# Fitting a minibinder to a pyridoxamine 5'-phosphate oxidase domain

This site mixes charged side chains, nonpolar surface and exposed backbone. The chemical problem is to displace water from it while giving each buried polar group a new partner. The target is a pyridoxamine 5'-phosphate oxidase N-terminal domain-containing protein, and the binder has 63 residues.

Target sequence: MSPGPMGDTGTNWSAFEAADPGLAAVVRERFGTYVHHALATLRADGSPRLSGIEADFRGGELWLGMMANSLKARDVRRDPRFSLLANPGEGTDMGGGDVRVSGRAVEIVDAEKVVWYVGESGAPVPLHLFRAELTEVVRTRVEGEEIVFQVWTPGHRTRVLRRGNDDSPPREDGVEGSADGS

Starting binder: RPITFLSQFDFDDPDITIEDAEAQIEQLKQIMKDHGGEIDQDAYKALLKLGLKKLERLKEEEK

Co-folded model of the target and the binder:
């Protein structure tokens, strides 16, 4: 039996970008506005760790370069789950809201790939290099008097959820009533 | 603009060990040596001082 089609490559940055180019452009812009972002990883006991990190979009991937044997690198080697919050800046209109990306950090151990990455990015060495496989991208912003969430997950269209400034449940664009479904 | 990222160091993290701090201090020194013309040397020297103070505190706590 022939190997499966190219769709077996997982959900990397370029796959997300192809699925929702508009949201991807916003994510790039928010990560490009500041250099340092917040990375959440899991300690051995499951408690959260926050650390600073630079996110790098290069060659169709979202790269997470970590100092070799850093605590964040040890965390993701043990449990690859991460969440990454782009630096939100200041004020209520932070250039179109905030953005977070969640997924699994997949380590790149191929020495030639790491050398390529260091040469292209100038990242300091020694380096433990990871690429992101995405599980969720969320943009949160204020539009008028509503909070608007754009939520993307692999294999699904981006959902747009809106919450007013009262206690009413959020409503979803393109879905008539939350109890009604479709 | 230099891409070196100061927040990659764990000097303020409660989980850092003596071995980790020593390794990170050595990497910081190497960055300063290799990229001296590309980085803000005063900022990196200040970070190095903080790392060395953290290492000293960790060693004192082990007594």
């Amino acid at each position: 039996m022939s190997p499966g089609p190219m769709g077996d490559t997982g959900t990397n940055w370029s796959a997300f970008e192809a699925a929702d180019p508009g949201l991807a452009a916003v994510v790039r812009e928010r990560f490009g506005t500041y250099v340092h972002h917040a990375l959440a990883t899991l300690r051995a006991d499951g408690s959260p760790r926050l650390s600073g990190i630079e996110a790098d979009f290069r060659g169709g991937e979202l790269w997470l370069g970590m100092m070799a044997n850093s605590l964040k690198a040890r965390d993701v080697r043990r449990d690859p789950r991460f969440s990454l919050l782009a630096n939100p800046g200041e004020g209520t209109d932070m250039g179109g809201g905030d953005v977070r990306v969640s997924g699994r950090a997949v380590e790149i151990v191929d020495a030639e790939k790491v050398v390529w990455y260091v040469g292209e990015s100038g990242a300091p060495v020694p380096l433990h290099l990871f690429r992101a496989e995405l599980t969720e991208v969320v943009r949160t912003r204020v539009e008028g008097e509503e909070i608007v969430f754009q939520v993307w997950t692999p294999g699904h269209r981006t959902r747009v959820l809106r919450r007013g400034n009262d206690d009413s449940p959020p409503r979803e664009d393109g879905v008539e009533g939350s109890a009604d479904g479709s | 603009r230099p891409i070196t990222f100061l927040s990659q160091f764990d000097f303020d993290d409660p989980d850092i060990t003596i071995e980790d701090a020593e390794a990170q201090i050595e990497q910081l020194k190497q960055i300063m040596k290799d990229h001296g013309g590309e980085i803000d040397q005063d900022a990196y020297k200040a970070l190095l001082k903080l790392g060395l103070k953290k290492l000293e505190r960790l060693k004192e706590e082990e007594k």

All structures and binding effects here are computed and would need experimental confirmation. Each round edits the parent, meaning the best binder so far.

## The binder's N-terminal loop and its surroundings

Round 1 makes the loop edits p.Leu6Ile and p.Gln8Leu, which improve predicted affinity. The starting binder has no reliable placement on the target, whereas Leu8 now rests against target Gly52 and Ile53, and Ile6 finds no lasting partner. A nonpolar side chain plausibly suits that strand surface, though neither edit is tested alone. Both carry forward.

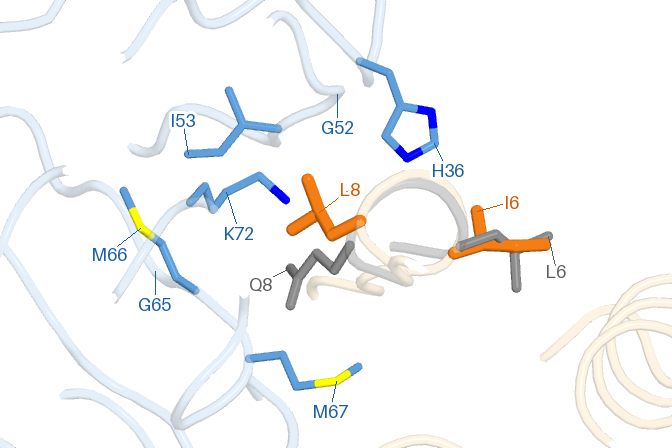
Edits p.Gln8Leu and p.Leu6Ile near target Gly52, Ile53 and Met67, with old side chains gray, new ones orange and target residues blue. Throughout, dashed lines are the polar contacts of just the one model drawn; the text counts only contacts that most of the models share.

Round 2 pairs p.Phe9Pro in the loop with p.His35Arg in helix 1, and predicted affinity comes out far ahead of the parent's. Pro9 keeps phenylalanine's contact with target Met67. His35 only grazes target Gly122, but the longer arginine hydrogen-bonds to its backbone. The backbones of binder Phe5 and Ile6 gain hydrogen bonds to target Glu54, and Ile6 meets target Gly65, while binder Asp15 and Gln27 give up interactions with target Leu71 and Pro126, respectively. Proline may stiffen the loop while arginine anchors the helix. This variant becomes the parent.

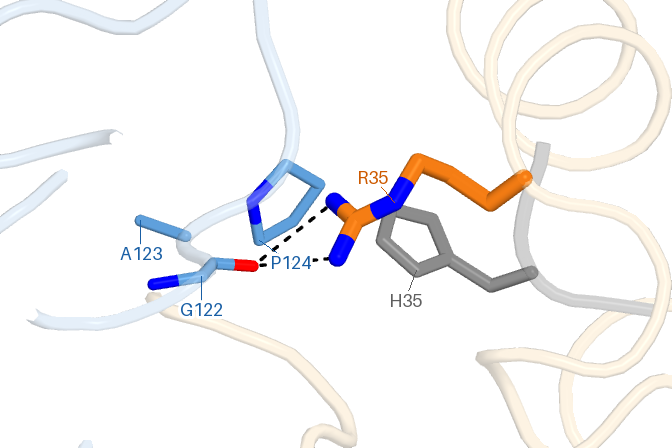
Edit p.His35Arg beside target Gly122, Ala123 and Pro124.

In round 3, once p.Arg1Asn, p.Phe5Glu and p.Ile16Thr are made, the modelled interaction is severely undermined. In the parent's loop, Arg1 forms a salt bridge with target Asp56, Phe5 leans on target His36, and Ile16 brushes target Leu71. The variant cannot be placed reliably. Losing the bridge and bringing an acid near target Glu54 could both contribute.

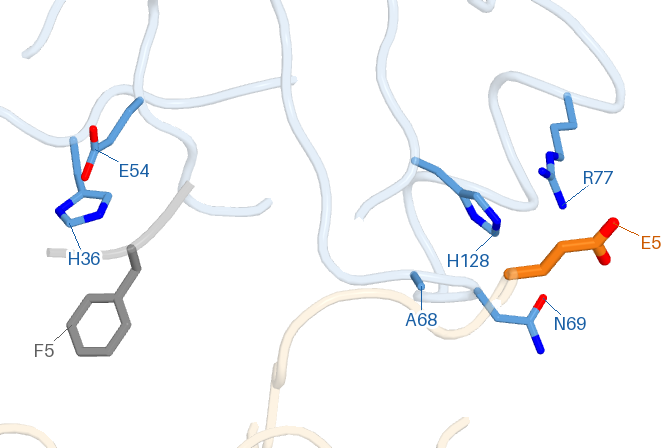
Edit p.Phe5Glu, overlaid on the parent's placement, near target His36 and Glu54.

With round 4's p.Asp13Thr and p.Gln24Gly, the binder is expected to bind much less tightly. The parent's loop residue Asp13 pairs with target Arg43 and Arg49, and its Gln24 lies against target Met67. No convincing complex remains. Threonine lacks the charge, and glycine both removes a side chain and may loosen helix 1.

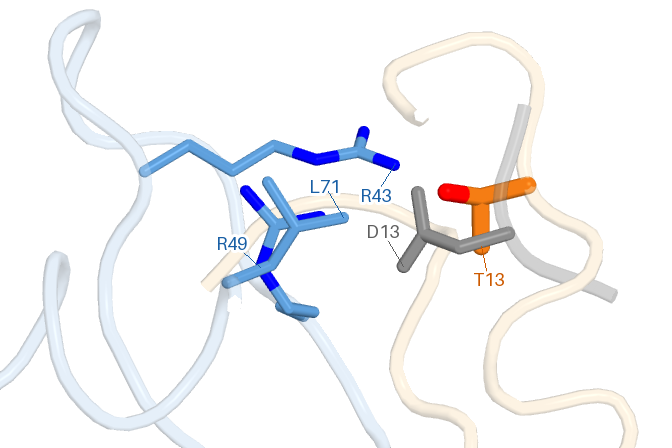
Edit p.Asp13Thr, overlaid on the parent's placement, with target Arg43, Arg49 and Leu71.

Round 5 brings p.Arg1Asn, p.Asp10Gln and p.Asp15His to the loop, and these sharply weaken predicted affinity. The parent's Asp10 hydrogen-bonds to the backbone of target Leu71, and its Asp15 also bridges target Arg43 and Arg49. The variant's position is uncertain, perhaps because every edit replaces a charged group that has a partner.

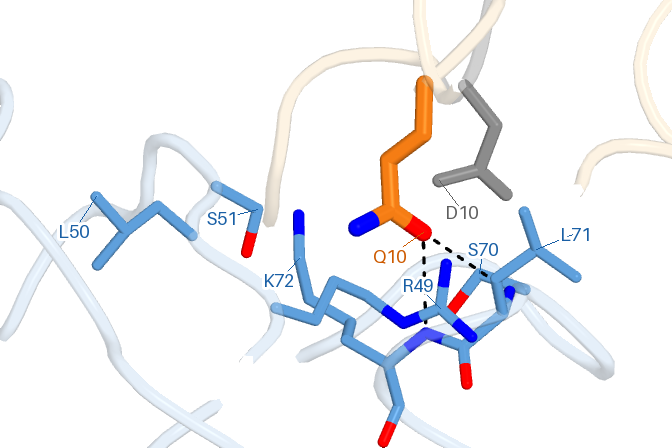
Edit p.Asp10Gln near target Ser70, Leu71 and Lys72.

## The target surface around Met67 and Pro124

Round 6 combines p.Ser7Leu, p.Leu8His and p.Ile31Val, and predicted affinity comes out about even. Binder Ser7 touches target Ile53 and Lys72 and hydrogen-bonds to the Met67 backbone; leucine instead nestles among target Met66, Met67, Pro124 and Leu127. His8 adds a hydrogen bond to target His36 but lacks Leu8's backbone pairing with target Gly52. In helix 1, Val31 meets target Pro124 as isoleucine does. Gains and losses may cancel, and the parent stays.

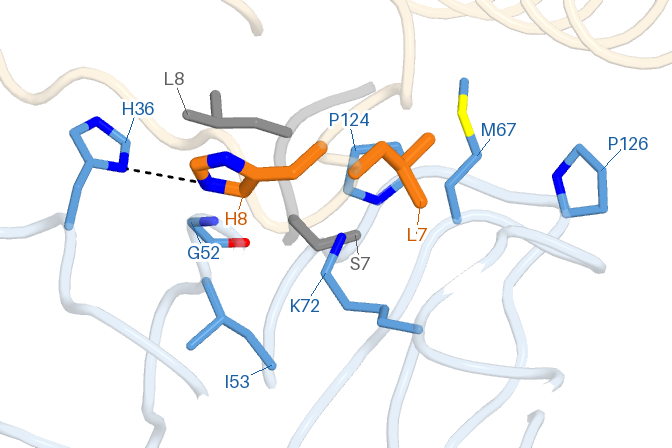
Edits p.Ser7Leu and p.Leu8His with target His36, Gly52, Met67 and Pro124.

Once round 7 makes p.Asp15Asn, p.Gln27Asn and p.Ile31Gln, the computed interaction is greatly weakened. No dependable arrangement emerges. Asn15 cannot form salt bridges, Asn27 may be too short for glutamine's hydrogen bond to the target Ala68 backbone, and Gln31 puts a polar group where isoleucine covers target Pro124.

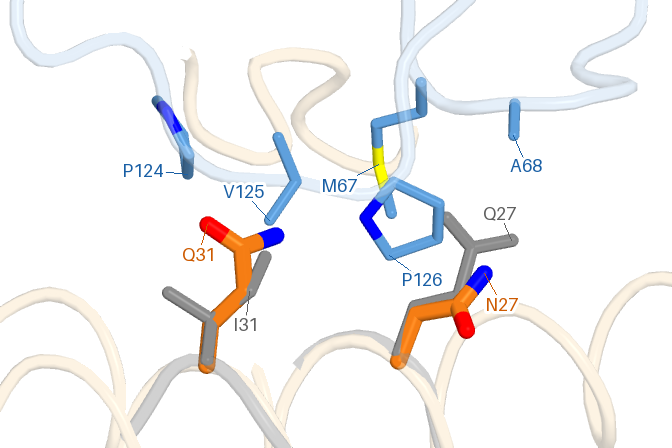
Edits p.Gln27Asn and p.Ile31Gln, overlaid on the parent's placement, near target Ala68, Pro124 and Pro126.

With p.Asp15Asn and p.Gln24Leu in round 8, much looser binding is expected. The complex is again unresolved. Leucine could in principle replace Gln24 against target Met67, so suspicion falls on neutralizing binder Asp15 beside the target arginines, although that edit is not isolated.

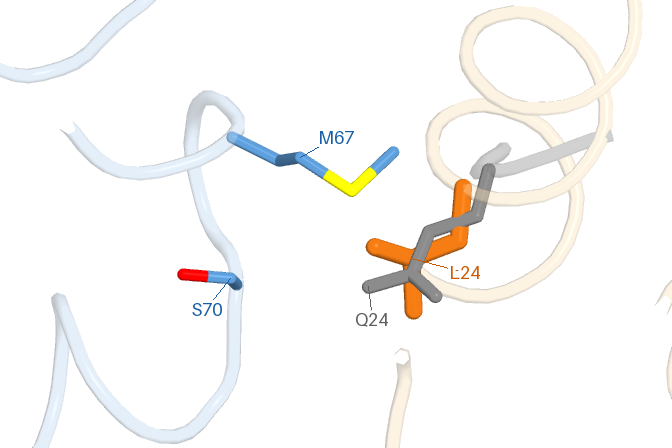
Edit p.Gln24Leu beside target Met67 and Ser70.

Round 9's p.Arg1Lys, p.Pro9Ile and p.Leu28Phe greatly reduce predicted affinity. Lys1 keeps the charge but loses the bridge to target Asp56, only skimming target Ser121. Ile9 loses proline's contact with target Met67, which Phe28 in helix 1 covers more fully than leucine does. Binder Phe5 gains nonpolar contacts, while binder Ile6 loses its backbone pairing with target Glu54, suggesting an unfavorable shift of the loop.

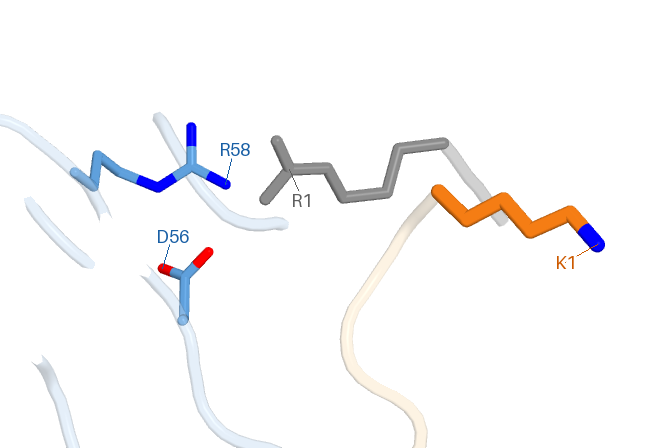
Edit p.Arg1Lys with target Asp56 and Arg58.

## The target's arginines and the adjoining strand

Round 10 makes p.Asp20Glu in helix 1 and p.Tyr44Trp in helix 2, and predicted affinity falls far behind the parent's. Glu20 retains the salt bridge to target Arg74, and Trp44 loses only a glancing contact with target Pro124. These contacts do not explain so large a drop.

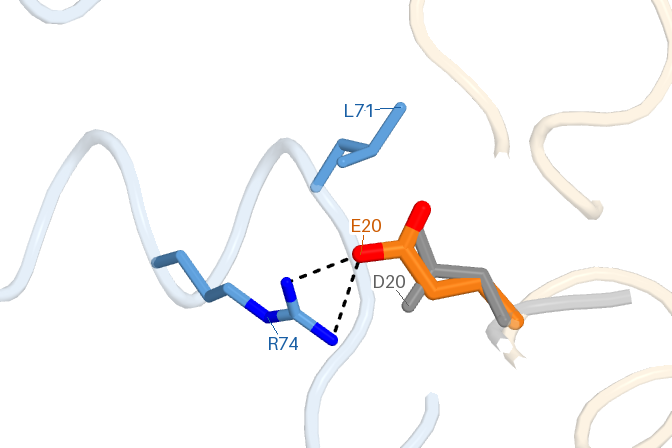
Edit p.Asp20Glu near target Leu71 and Arg74.

Once p.Phe5Lys and p.Asp13Phe are made in round 11, the modelled interaction is badly undermined. The binder has no clear seat. Lysine replaces the ring lying against target His36, and Phe13, though it might cover target Leu71 as aspartate does, cannot balance the charges of target Arg43 and Arg49.

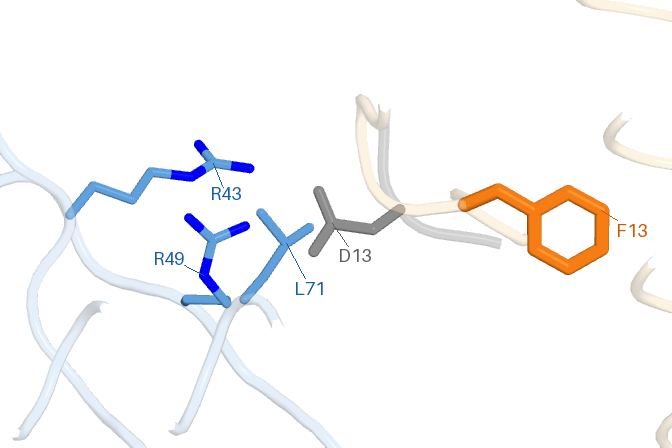
Edit p.Asp13Phe, overlaid on the parent's placement, with target Arg43, Arg49 and Leu71.

With round 12's p.Ile6Ala and p.Asp20Asn, the binder is expected to hold far less tightly. Ala6 keeps the backbone pairing with target Glu54 but loses isoleucine's reach to target Met66, Ala123 and Pro124. Asn20 trades the bridge with target Arg74 for a hydrogen bond to the target Asn69 backbone. Either loss could matter.

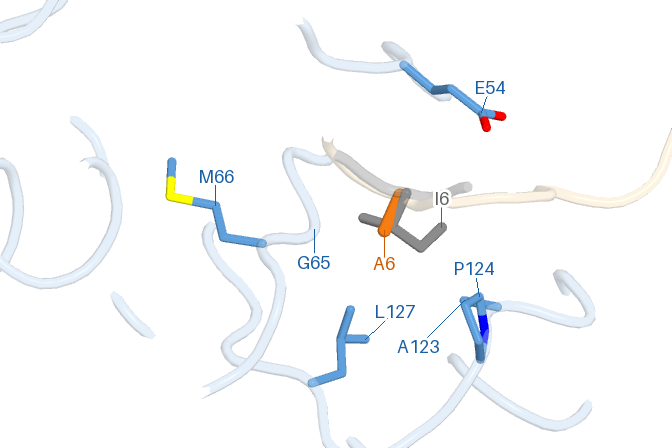
Edit p.Ile6Ala among target Glu54, Met66, Ala123 and Pro124.

Round 13's p.Ile6Val and p.Ser7Pro leave predicted affinity roughly as is. Val6 sheds isoleucine's nonpolar contacts, but its backbone hydrogen-bonds to target His36 and Glu54. Pro7 rests on target Met67 in place of serine's hydrogen bond, and binder Leu8 loses its backbone pairing with target Gly52. Bulk at position 6 thus seems dispensable, at least alongside Pro7. The parent is retained.

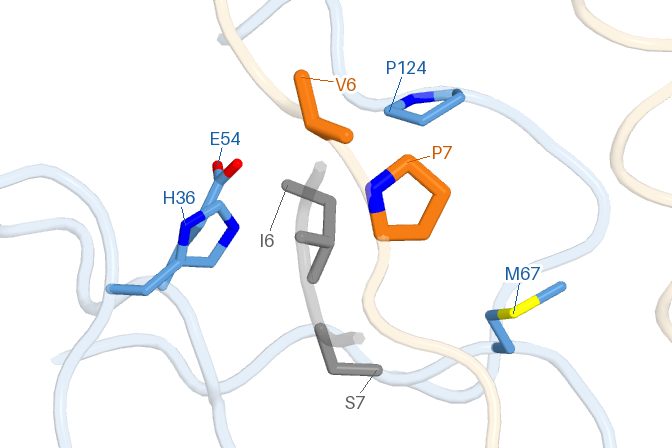
Edits p.Ile6Val and p.Ser7Pro, with the parent overlaid on the new placement, near target His36, Glu54 and Met67.

Round 14 tries p.Arg1His and p.Asp10Asn, and computed affinity comes out far behind. No trustworthy complex results. Mostly neutral histidine is probably a poor partner for target Asp56, and asparagine may accept the hydrogen bond from the target Leu71 backbone less well than aspartate.

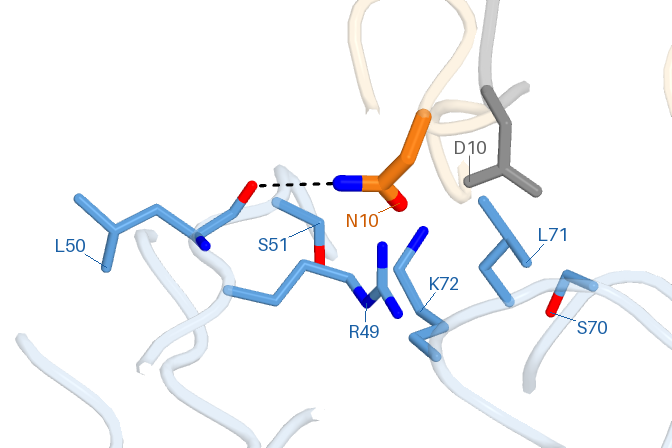
Edit p.Asp10Asn near target Ser70, Leu71 and Lys72.

## Binder helix 1 and the neighboring loop

Once round 15 introduces p.Asp20Pro and p.Leu28Gln, the predicted interaction is much weaker. The variant finds no definite placement. Proline removes the charge facing target Arg74 and may distort the helix, while glutamine replaces a nonpolar residue at the edge of target Met67.

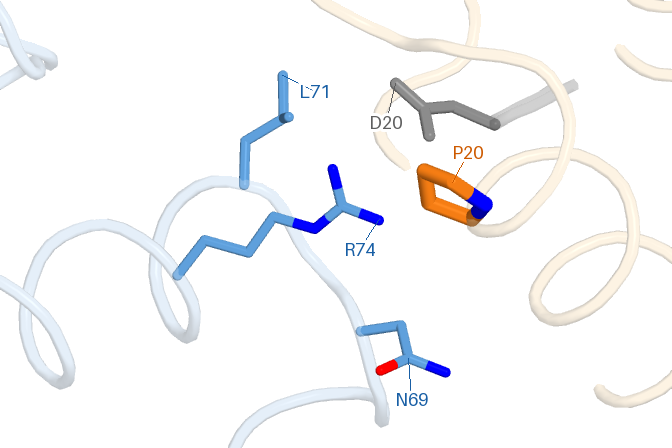
Edit p.Asp20Pro with target Asn69, Leu71 and Arg74.

With p.Ser7Leu, p.Ala23Asp and p.Ile31Val in round 16, the binder is expected to bind more tightly. Leu7 exchanges serine's contacts for a seat among target Gly65, Met66, Met67, Pro124 and Leu127. Asp23 lightly touches target Ala68 and Asn69, where alanine has no steady partner, and Val31 stays on target Pro124. Binder Phe5 loses its hydrogen bond to target Glu54 but settles against that residue, Ser121 and Ala123. Binder Ile6 loses its backbone pairing and its contact with target Gly65. Round 6 shares the edits at positions 7 and 31, so keeping Leu8, adding Asp23 or both presumably make the difference. All three edits are kept.

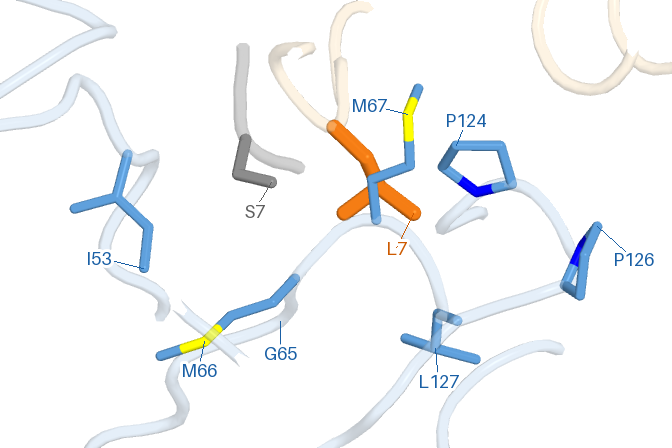
Edit p.Ser7Leu among target Met66, Met67, Pro124 and Leu127.

## The whole interface

The round 16 design is the best overall, with a confidently modelled interface and predicted binding far better than the start's.

Final binder: RPITFILLPDFDDPDITIEDAEDQIEQLKQVMKDRGGEIDQDAYKALLKLGLKKLERLKEEEK

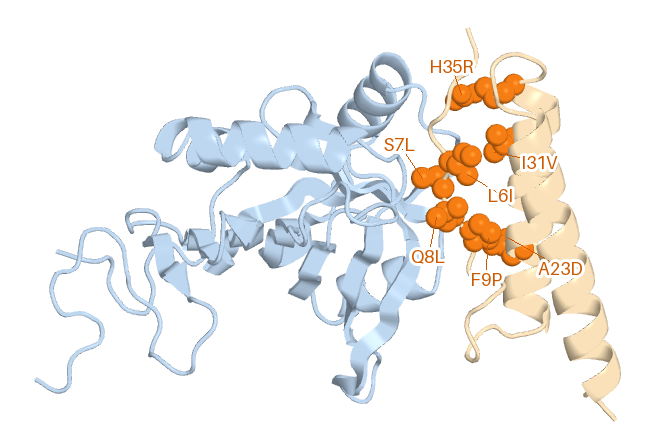
The final complex, with the target pale blue, the binder pale orange and side chains that differ from the start as orange spheres.

The predictions favor a nonpolar binder loop: Phe5 and Leu7 around target Pro124, Leu8 against target His36 and Gly52, and Pro9 on target Met67. They also favor acids, with binder Asp10 at the target Leu71 backbone, Asp13 and Asp15 facing target Arg43 and Arg49, and Asp20 facing target Arg74. Along helix 1, Gln24, Gln27 and Leu28 cover target Met67, a branched nonpolar residue at 31 meets target Pro124, and Arg35 reaches the backbone of target Gly122 and Ala123.

Binder positions 6 to 8 tolerate some variation. The predictions argue against removing those acids, putting a charge at position 5 or replacing Arg1, with the caveat that each such change is seen only alongside other edits.